Antibody Fv variants against a bacterial DUF1330 domain-containing protein

A glutamine stands out on one helical face of this bacterial DUF1330 domain-containing protein, a polar side chain at the head of a run of nonpolar residues. That face was the site for an antibody Fv with a heavy chain (HC) and a light chain (LC). All structures and effects on binding described here were computed, and none has been tested by experiment.

Target sequence: MRYARAIIGTHRNRPLHDFMPDSAPAYLIGHITIKDEAKWARYRAGVPATLEPWGGELVFRGRRAAVLAGHHDATDTVVLRFPDLASLQGWFNSSAYQALIPVREQAADVVLVAYES

Starting design: VH: EVQLVQSGAEVKKPGSSVKVSCKASGGDFSYSIISWVRQAPGQGLEWMGAILPLIGLTNYAQKFQGRVTITADESTSTAYMELSSLRSEDTAVYYCARLDAGRPDSNYWGQGTLVTVSS VL: NFMLTQPHSVSESPGKTVTISCTRSSGSIGSYPVQWYQQRPGSAPTTVIYENSYRPSGVPDRFSGSIDSSSNSASLTISGLKTEDEADYYCQSSDSGKFAYVFGGGTKLTVL

Modelled complex:
């Protein structure tokens, strides 16, 4: 039985205390090598609207400063957080996000991985 | 609120071309993938190709490669499909559609455009 | 690209339940959203299921959609069949990385 998502709704313009979810949050980590900066910027501009219905949040965006151990070719990394794995999967499979994948593919080589916590 | 309105029926001779328009209202046209789908009499739905206006990206089904051209005009929020070297087998209803836009209160199919190819 | 295979026809009596299958030939059914369209004679198709299992506004809850990873298929289930449900039904999916869309061959539903 699952009640977690219902409690966010009634006064849910309250900021941030919903970081204590009733189920384990899930994370998408993307490692990115940009091929076309203009197309990448257009892709990025479209992503936030796709996240909102699924409770997705950008929690980190960064450029590689150094490889401290091992090997890592991608130059940019993003981390998105979702209330649970089902929300992350729903977002990825949503019509709104899927419509951005053609521009993402023209703009960058990506490795996108979902993580449970 | 999203609507796709197509140009009217056409009668064409073999060997000519047809250009069908699809005007979109509502939503964000640049991010709206517009597909063209045809249906010959008594047959199923057949995807012809699509355009993403944001970057002008197109792809066509192999069957139509070389005969179909899909374009978009962002200033008028209108997509176009042009099919050349028409044959009688191209007689069909041609639809524009947003095949990846499944909002709960929307139906994203145009009304269809009958193209009849006869001598 | 991949194919989507549907039965050519199905029939069932009013009040009963029918399930229409849609099998994907390559790639995972779960990696790309499946839509279901209803088409009555002389009309444009309309969406009855989007993103595997959601109903657009105005579609009765007796229409449901699901996917099954083990058979690599999607299903449209219509319970409480009514005579107005008699129509052609198409599944559709995609390979968004290749910017390609595919329809199933369609299923004629007869309500006897």
């Amino acid at each position: 039985m699952r009640y977690a998502r219902a409690i966010i709704g009634t006064h849910r313009n309250r900021p941030l205390h919903d970081f204590m979810p009733d189920s384990a949050p899930a994370y998408l980590i993307g490692h990115i090598t940009i091929k076309d900066e203009a197309k990448w910027a257009r892709y990025r501009a479209g992503v936030p609207a796709t996240l909102e219905p699924w409770g997705g949040e950008l929690v980190f965006r960064g450029r590689r400063a150094a490889v401290l151990a091992g090997h890592h070719d991608a130059t940019d990394t993003v981390v998105l957080r979702f209330p649970d794995l089902a929300s992350l999967q729903g977002w990825f499979n949503s019509s709104a996000y899927q419509a951005l994948i053609p521009v993402r593919e023209q703009a960058a080589d990506v490795v996108l991985v979902a993580y449970e916590s | 609120e999203v609507q796709l309105v197509q140009s009217g029926a056409e009668v064409k001779k073999p060997g000519s071309s047809v250009k069908v328009s699809c005007k979109a209202s509502g939503g964000d046209f640049s991010y709206s993938i517009i597909s063209w789908v045809r249906q010959a009499p008594g047959q199923g739905l057949e995807w012809m190709g699509a355009i993403l206006p944001l970057i002008g990206l197109t792809n066509y089904a192999q069957k139509f490669q070389g005969r179909v051209t899909i374009t978009a005009d962002e200033s008028t929020s209108t997509a176009y499909m042009e099919l050349s070297s028409l044959r009688s087998e191209d007689t069909a209803v041609y639809y524009c559609a947003r095949l990846d836009a499944g909002r709960p209160d929307s139906n994203y199919w145009g009304q269809g455009t009958l193209v009849t190819v006869s001598s | 690209n991949f194919m989507l295979t549907q039965p050519h026809s199905v029939s069932e009596s009013p009040g009963k339940t029918v399930t229409i299958s849609c099998t994907r030939s390559s790639g995972s059914i779960g990696s790309y959203p499946v839509q279901w369209y209803q088409q009555r004679p002389g009309s444009a198709p309309t969406t009855v299921i989007y993103e595997n299992s959601y109903r657009p506004s105005g579609v009765p809850d007796r229409f449901s959609g699901s996917i099954d990873s083990s058979s690599n298929s999607a299903s449209l289930t219509i319970s409480g069949l009514k005579t107005e449900d008699e129509a052609d039904y198409y599944c559709q999916s995609s390979d968004s990385g290749k910017f390609a869309y595919v329809f199933g061959g369609g299923t004629k539903l007869t309500v006897l």

Numbering is sequential along each chain, and binder residues are marked HC or LC. Each variant was made from and compared with the current lead, initially the starting design.

HC Ile55Val shortened a CDR-H2 side chain that lay against target Lys39, Val103 and Gln106. Predicted affinity was far lower. The model could not place the variant reliably; in this background, losing one methyl group may have loosened the fit.

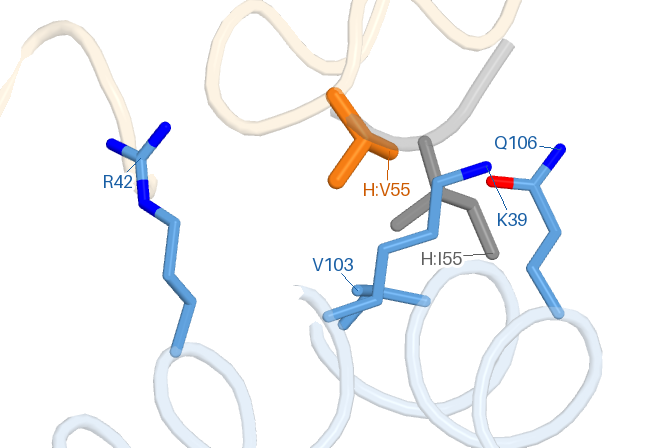
HC Ile55Val, with the old side chain gray, the new one orange, and target Lys39, Arg42, Val103 and Gln106 blue. Only one of the repeated predictions is pictured each time, with dashes for its possible hydrogen bonds; a bond that most other predictions lack is treated as absent in the text.

LC Phe99Asp replaced the CDR-L3 ring that rested on target Pro102. By the model, this variant was much less likely to bind. No dependable pose emerged, plausibly because a small, charged carboxylate is a poor partner for proline's nonpolar ring.

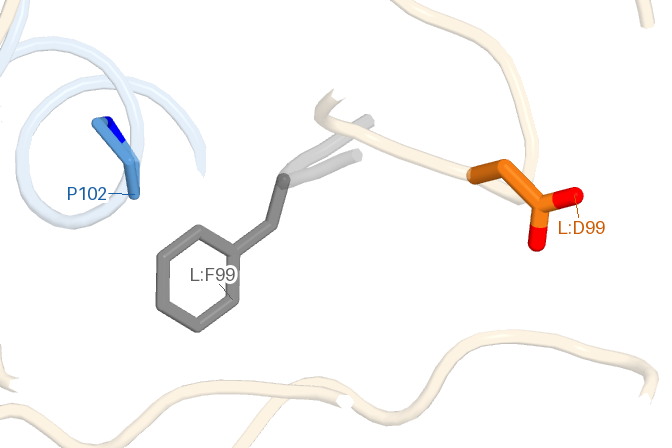
LC Phe99Asp laid onto the earlier pose, beside target Pro102.

HC Thr58Ile, LC Pro33Ala and LC Tyr54Phe came together. The threonine had no steady contact, the proline sat against target Gln98, and the tyrosine grazed target Trp54. The variant scored far below the current lead. Its placement was uncertain, and this result alone could not single out a cause.

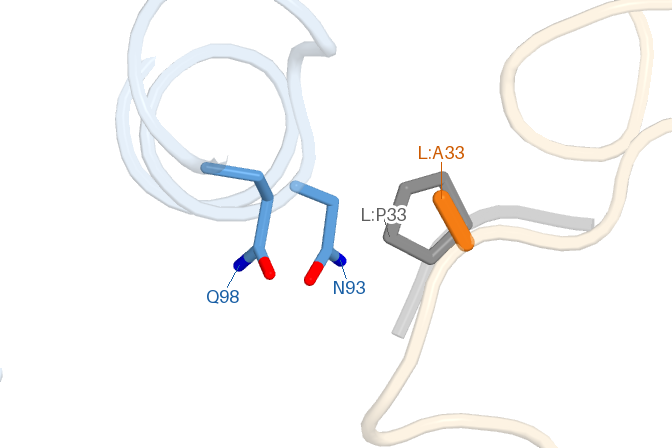
LC Pro33Ala from the combined variant, laid onto the earlier pose near target Asn93 and Gln98.

LC Pro33Ala was then made alone, changing the CDR-L1 contact with target Gln98. Predicted affinity again fell steeply, with no reliable pose, so this substitution could account for the preceding loss. Proline probably supplied both a packing surface and a restraint on loop shape.

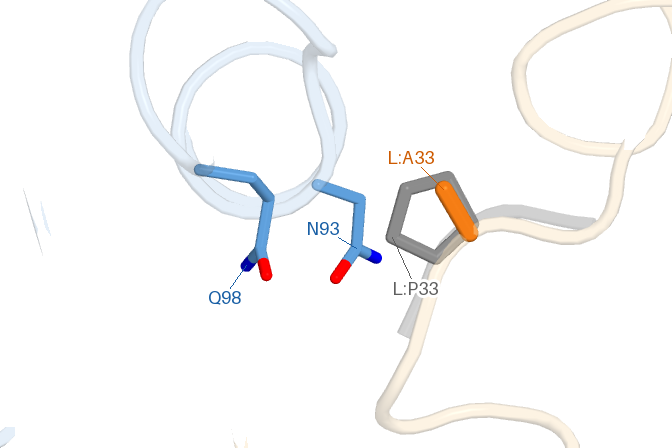
LC Pro33Ala alone, laid onto the earlier pose near target Asn93 and Gln98.

LC Tyr32Asn exchanged the neighboring ring, which brushed target Asn93 and Gln98, for a small amide. The variant scored below the current lead. It lacked a well-defined pose, and the tyrosine's faint contacts did little to explain the drop.

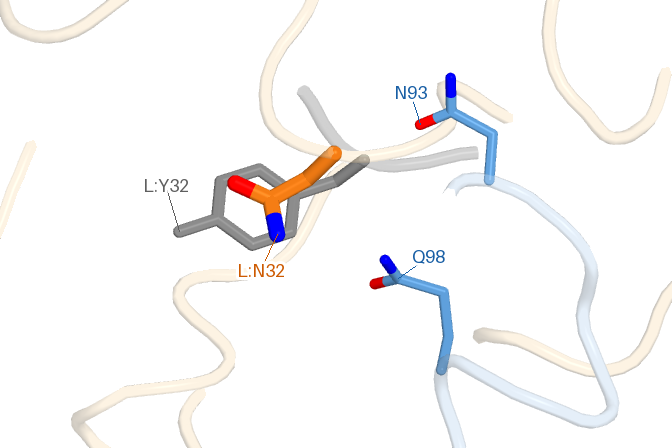
LC Tyr32Asn with target Asn93 and Gln98.

LC Glu51Thr, LC Ser96Thr and LC Phe99Leu were combined. The glutamate had lain against target Ser94 and Ser95, hydrogen bonding to the latter's side chain and backbone. The serine had bonded to target Gln98 and touched Ile101, while the phenylalanine met target Pro102. Predicted affinity was lower. The new contacts were uncertain, and any of the three substitutions could have contributed.

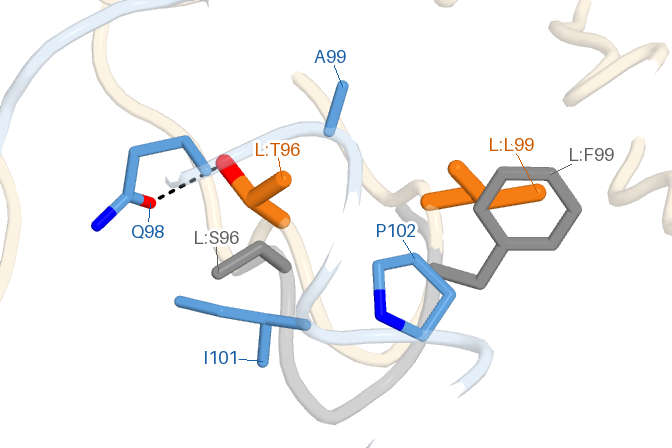
LC Ser96Thr and LC Phe99Leu with target Gln98, Ala99, Ile101 and Pro102.

LC Glu51Ile put a hydrocarbon in place of the CDR-L2 carboxylate that bonded to target Ser95. The model rated binding far less likely and settled on no clear pose. An isoleucine side chain cannot accept hydrogen bonds, which suggests that those bonds mattered.

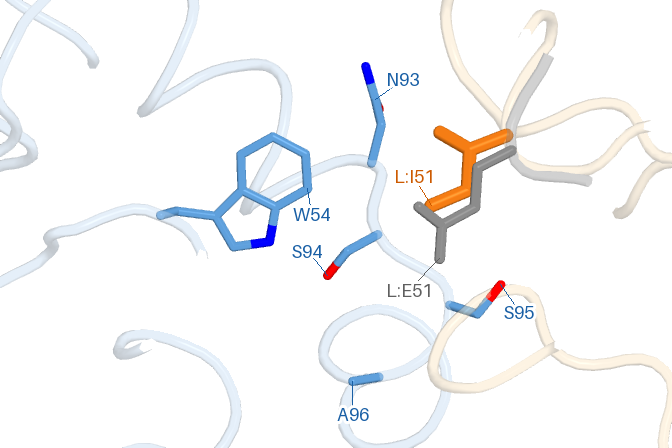
LC Glu51Ile laid onto the earlier pose, near target Trp54, Ser94 and Ser95.

HC Ile55Val and LC Tyr32Asn were next joined by HC Ala101Leu in CDR-H3. The isoleucine had contacted target Lys39, Val103 and Gln106, the tyrosine had skimmed target Asn93 and Gln98, and the alanine had scarcely reached target Ser95. Predicted affinity was far higher, and this variant became the current lead.

In a shifted pose, HC Val55 nestled against target Arg42, Leu100 and Val103, HC Leu101 covered target Ala96, and LC Asn32 hydrogen bonded to target Gln98. HC Tyr31 left target Leu100 for Ala49 and the backbone of Ala45, and HC Pro104 reached target Pro53. HC Leu54 and HC Leu57 lost their packing against target Arg42 and Gln106, respectively. The added leucine may have favored a seating that suited the two substitutions that had lost alone, but it was never tested by itself.

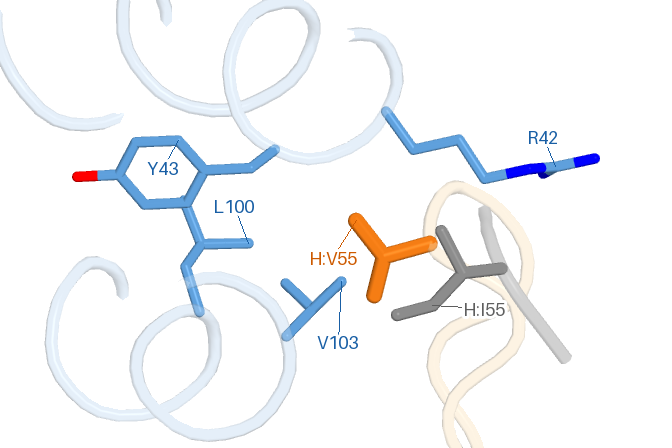
HC Ile55Val with target Arg42, Tyr43, Leu100 and Val103, the old binder laid onto the new pose.

HC Leu57Met, HC Asp100Phe and LC Glu51Gln followed. The leucine had touched target Pro102, the aspartate had no stable partner in this pose, and the glutamate still bonded to target Ser95. The variant scored far below the current lead. HC Met57 kept the proline contact and HC Phe100 grazed target Ala96, but the pose moved, taking LC Gln51 to target Trp54, Asn93, Ser94 and the Gly90 backbone. Losing the bonds to target Ser95, and that from LC Asn32 to target Gln98, may have outweighed the new contacts.

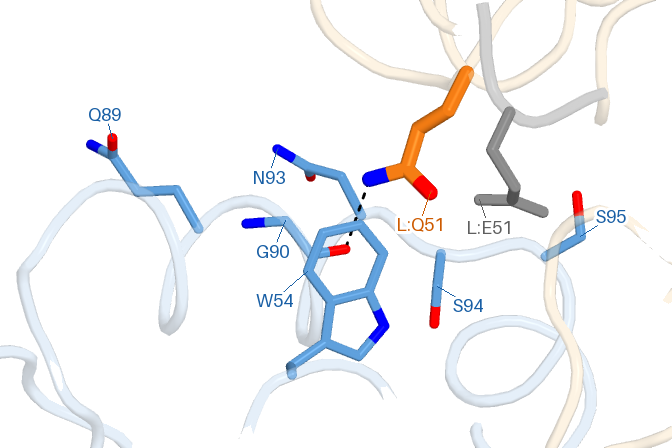
LC Glu51Gln with target Trp54, Gly90, Asn93, Ser94 and Ser95.

HC Gly27Leu, HC Asp105Asn and LC Ser53Thr altered loop residues with no persistent target contact. Binding was predicted to be much less likely, and the complex was poorly defined. Direct contacts offered no explanation, though loop shape or charge may have played a part.

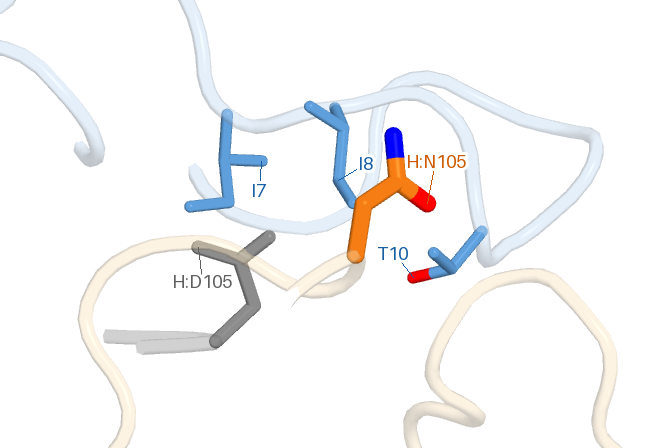
HC Asp105Asn laid onto the earlier pose, with target Ile7, Ile8 and Thr10.

LC Tyr54Trp, LC Arg55Asn and LC Gly97His changed a tyrosine resting on target Leu16, an arginine without a steady contact, and a glycine whose backbone bonded to target Gln98. Predicted affinity was about the same, and the current lead was kept. As the pose shifted, LC Trp54 brushed target Arg12 and LC His97 hydrogen bonded to target Glu105. Target Gln98 gained a bond from the LC Ser31 backbone and lost one from LC Ser96, so gains and losses perhaps balanced.

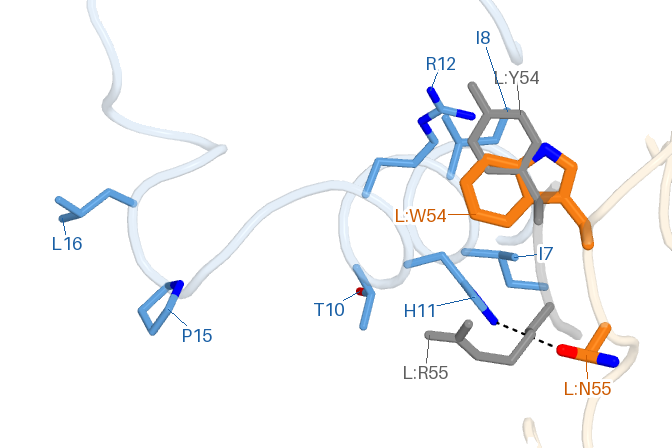
LC Tyr54Trp and LC Arg55Asn with target residues including Arg12, Pro15 and Leu16.

LC Glu51Arg, LC Ser53Gly and LC Ser96Ala replaced, respectively, a hydrogen-bond partner of target Ser95, a residue with no regular contact, and a partner of target Gln98. This variant scored far lower. No trustworthy pose was found; the loss of both polar contacts and the bulky positive side chain were plausible causes.

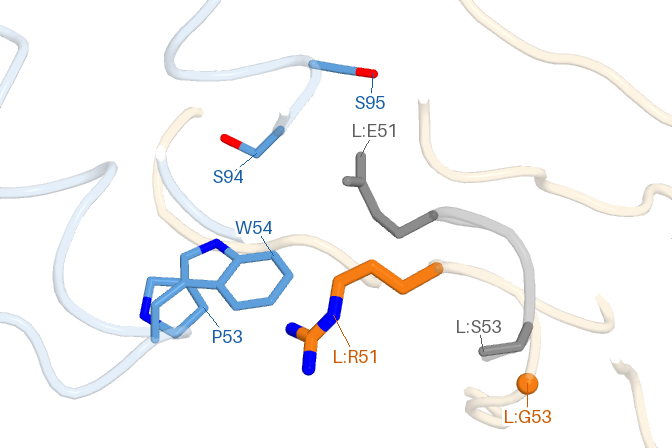
LC Glu51Arg and LC Ser53Gly with target Pro53, Trp54, Ser94 and Ser95.

HC Gly56Asp added a carboxylate where CDR-H2 lightly touched target Arg42. By the model, the variant was more likely to bind, and it became the current lead. The contact remained marginal and did not explain the gain, although longer-range attraction to the positive arginine may have helped.

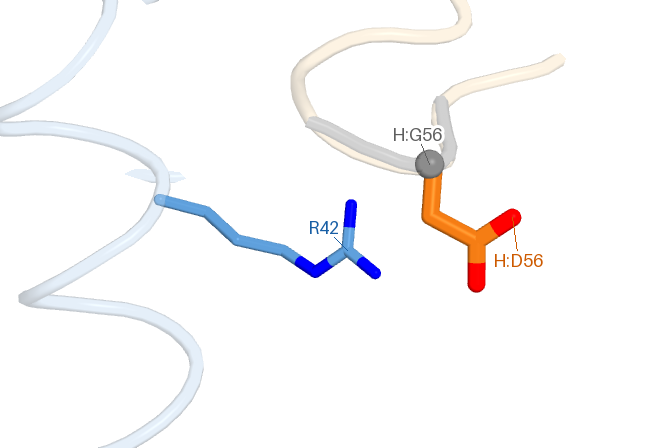
HC Gly56Asp beside target Arg42.

HC Leu57Val, HC Gly102Leu and LC Gly97Ile were made together. The leucine had met target Pro102, the HC glycine had skimmed target Ala49 and Pro53, and the LC glycine had bonded through its backbone to target Gln98. Predicted affinity dropped sharply. HC Val57 lay against target Val103, HC Leu102 hardly reached target Ala49, and LC Ile97 met target Glu105. Hydrogen bonds from HC Tyr31 and HC Leu54 to the target also disappeared, and the new packing apparently did not compensate.

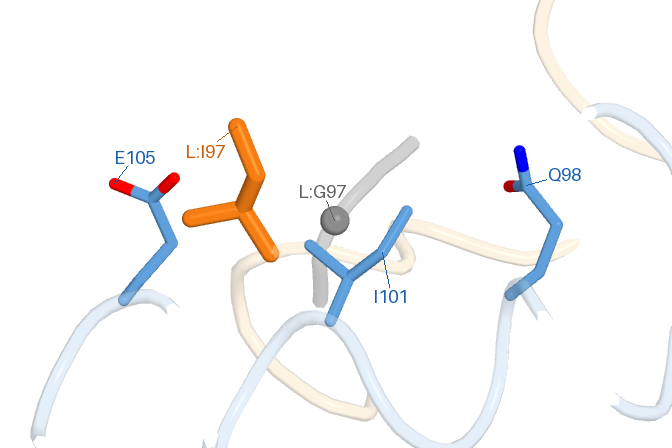
LC Gly97Ile with target Gln98, Ile101 and Glu105.

LC Ser31Gly trimmed a CDR-L1 residue in glancing contact with target Asn93 and Gln98. It scored roughly level with the current lead and was not carried forward. The glycine still grazed target Asn93, suggesting that the serine side chain contributed little.

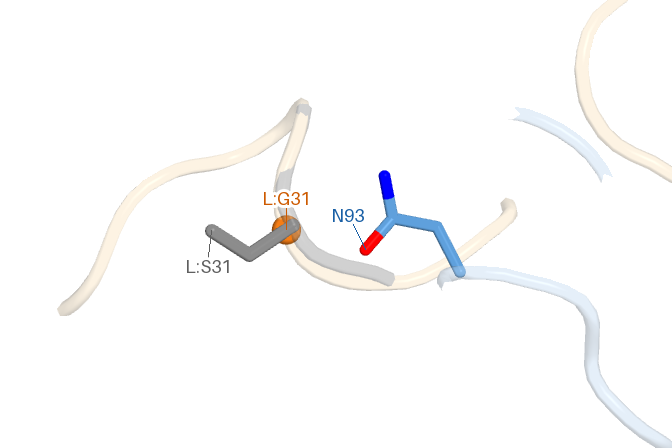
LC Ser31Gly beside target Asn93.

HC Leu57Ile, HC Leu99Arg and LC Tyr50Phe changed the leucine on target Pro102, a CDR-H3 leucine that brushed target Ser95, and a framework tyrosine just touching target Leu16. The model judged binding far less likely. HC Ile57 moved to target Val103, HC Arg99 hydrogen bonded to target Ser95, and LC Phe50 grazed target Ile8. Leaving the proline or burying a charge might have been costly, but these effects were not separated.

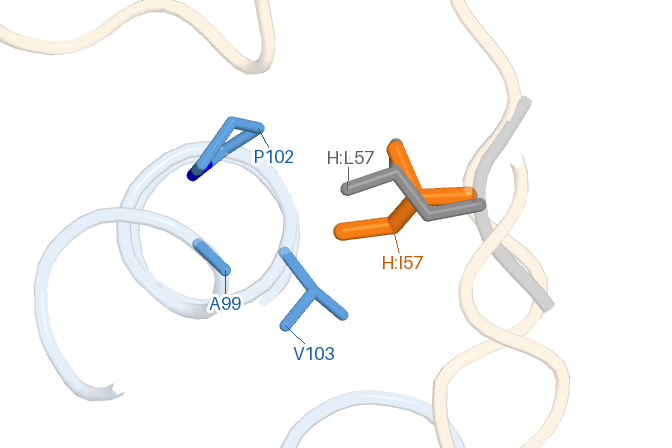
HC Leu57Ile with target Ala99, Pro102 and Val103.

The best design overall carried HC Ile55Val, HC Gly56Asp, HC Ala101Leu and LC Tyr32Asn. Its interface was modeled with confidence, and its predicted affinity was far higher than that of the start.

Final design: VH: EVQLVQSGAEVKKPGSSVKVSCKASGGDFSYSIISWVRQAPGQGLEWMGAILPLVDLTNYAQKFQGRVTITADESTSTAYMELSSLRSEDTAVYYCARLDLGRPDSNYWGQGTLVTVSS VL: NFMLTQPHSVSESPGKTVTISCTRSSGSIGSNPVQWYQQRPGSAPTTVIYENSYRPSGVPDRFSGSIDSSSNSASLTISGLKTEDEADYYCQSSDSGKFAYVFGGGTKLTVL

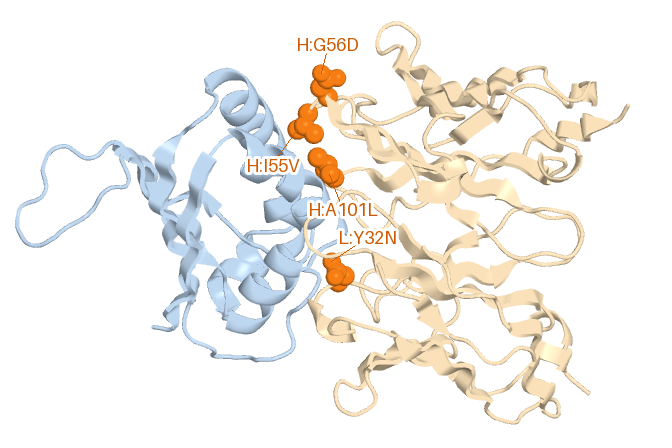
The final complex, with the target pale blue, the binder pale orange, and side chains that differ from the start as orange spheres.

The predictions favored nonpolar packing along the target's helices: HC Val55 on target Leu100 and Val103, HC Leu57 on target Pro102, HC Leu101 on target Ala96, and HC Ile33 and LC Phe99 on target Ala99. HC Tyr31, HC Leu54 and HC Pro104 covered the stretch from target Arg42 to Pro53. The preferred polar groups were LC Glu51 for target Ser95, LC Asn32 and the LC Gly97 backbone for target Gln98, and an acidic HC Asp56 near target Arg42.

The model disfavored replacing the rigid LC Pro33 with alanine, the aromatic LC Phe99 with an acid, or LC Glu51 with a hydrocarbon. Every variant that changed LC Glu51 or HC Leu57 scored lower, though the latter was only changed alongside other residues. HC Val55 and LC Asn32 were favored only when combined with each other and HC Leu101, so the predictions supported treating those three as a set.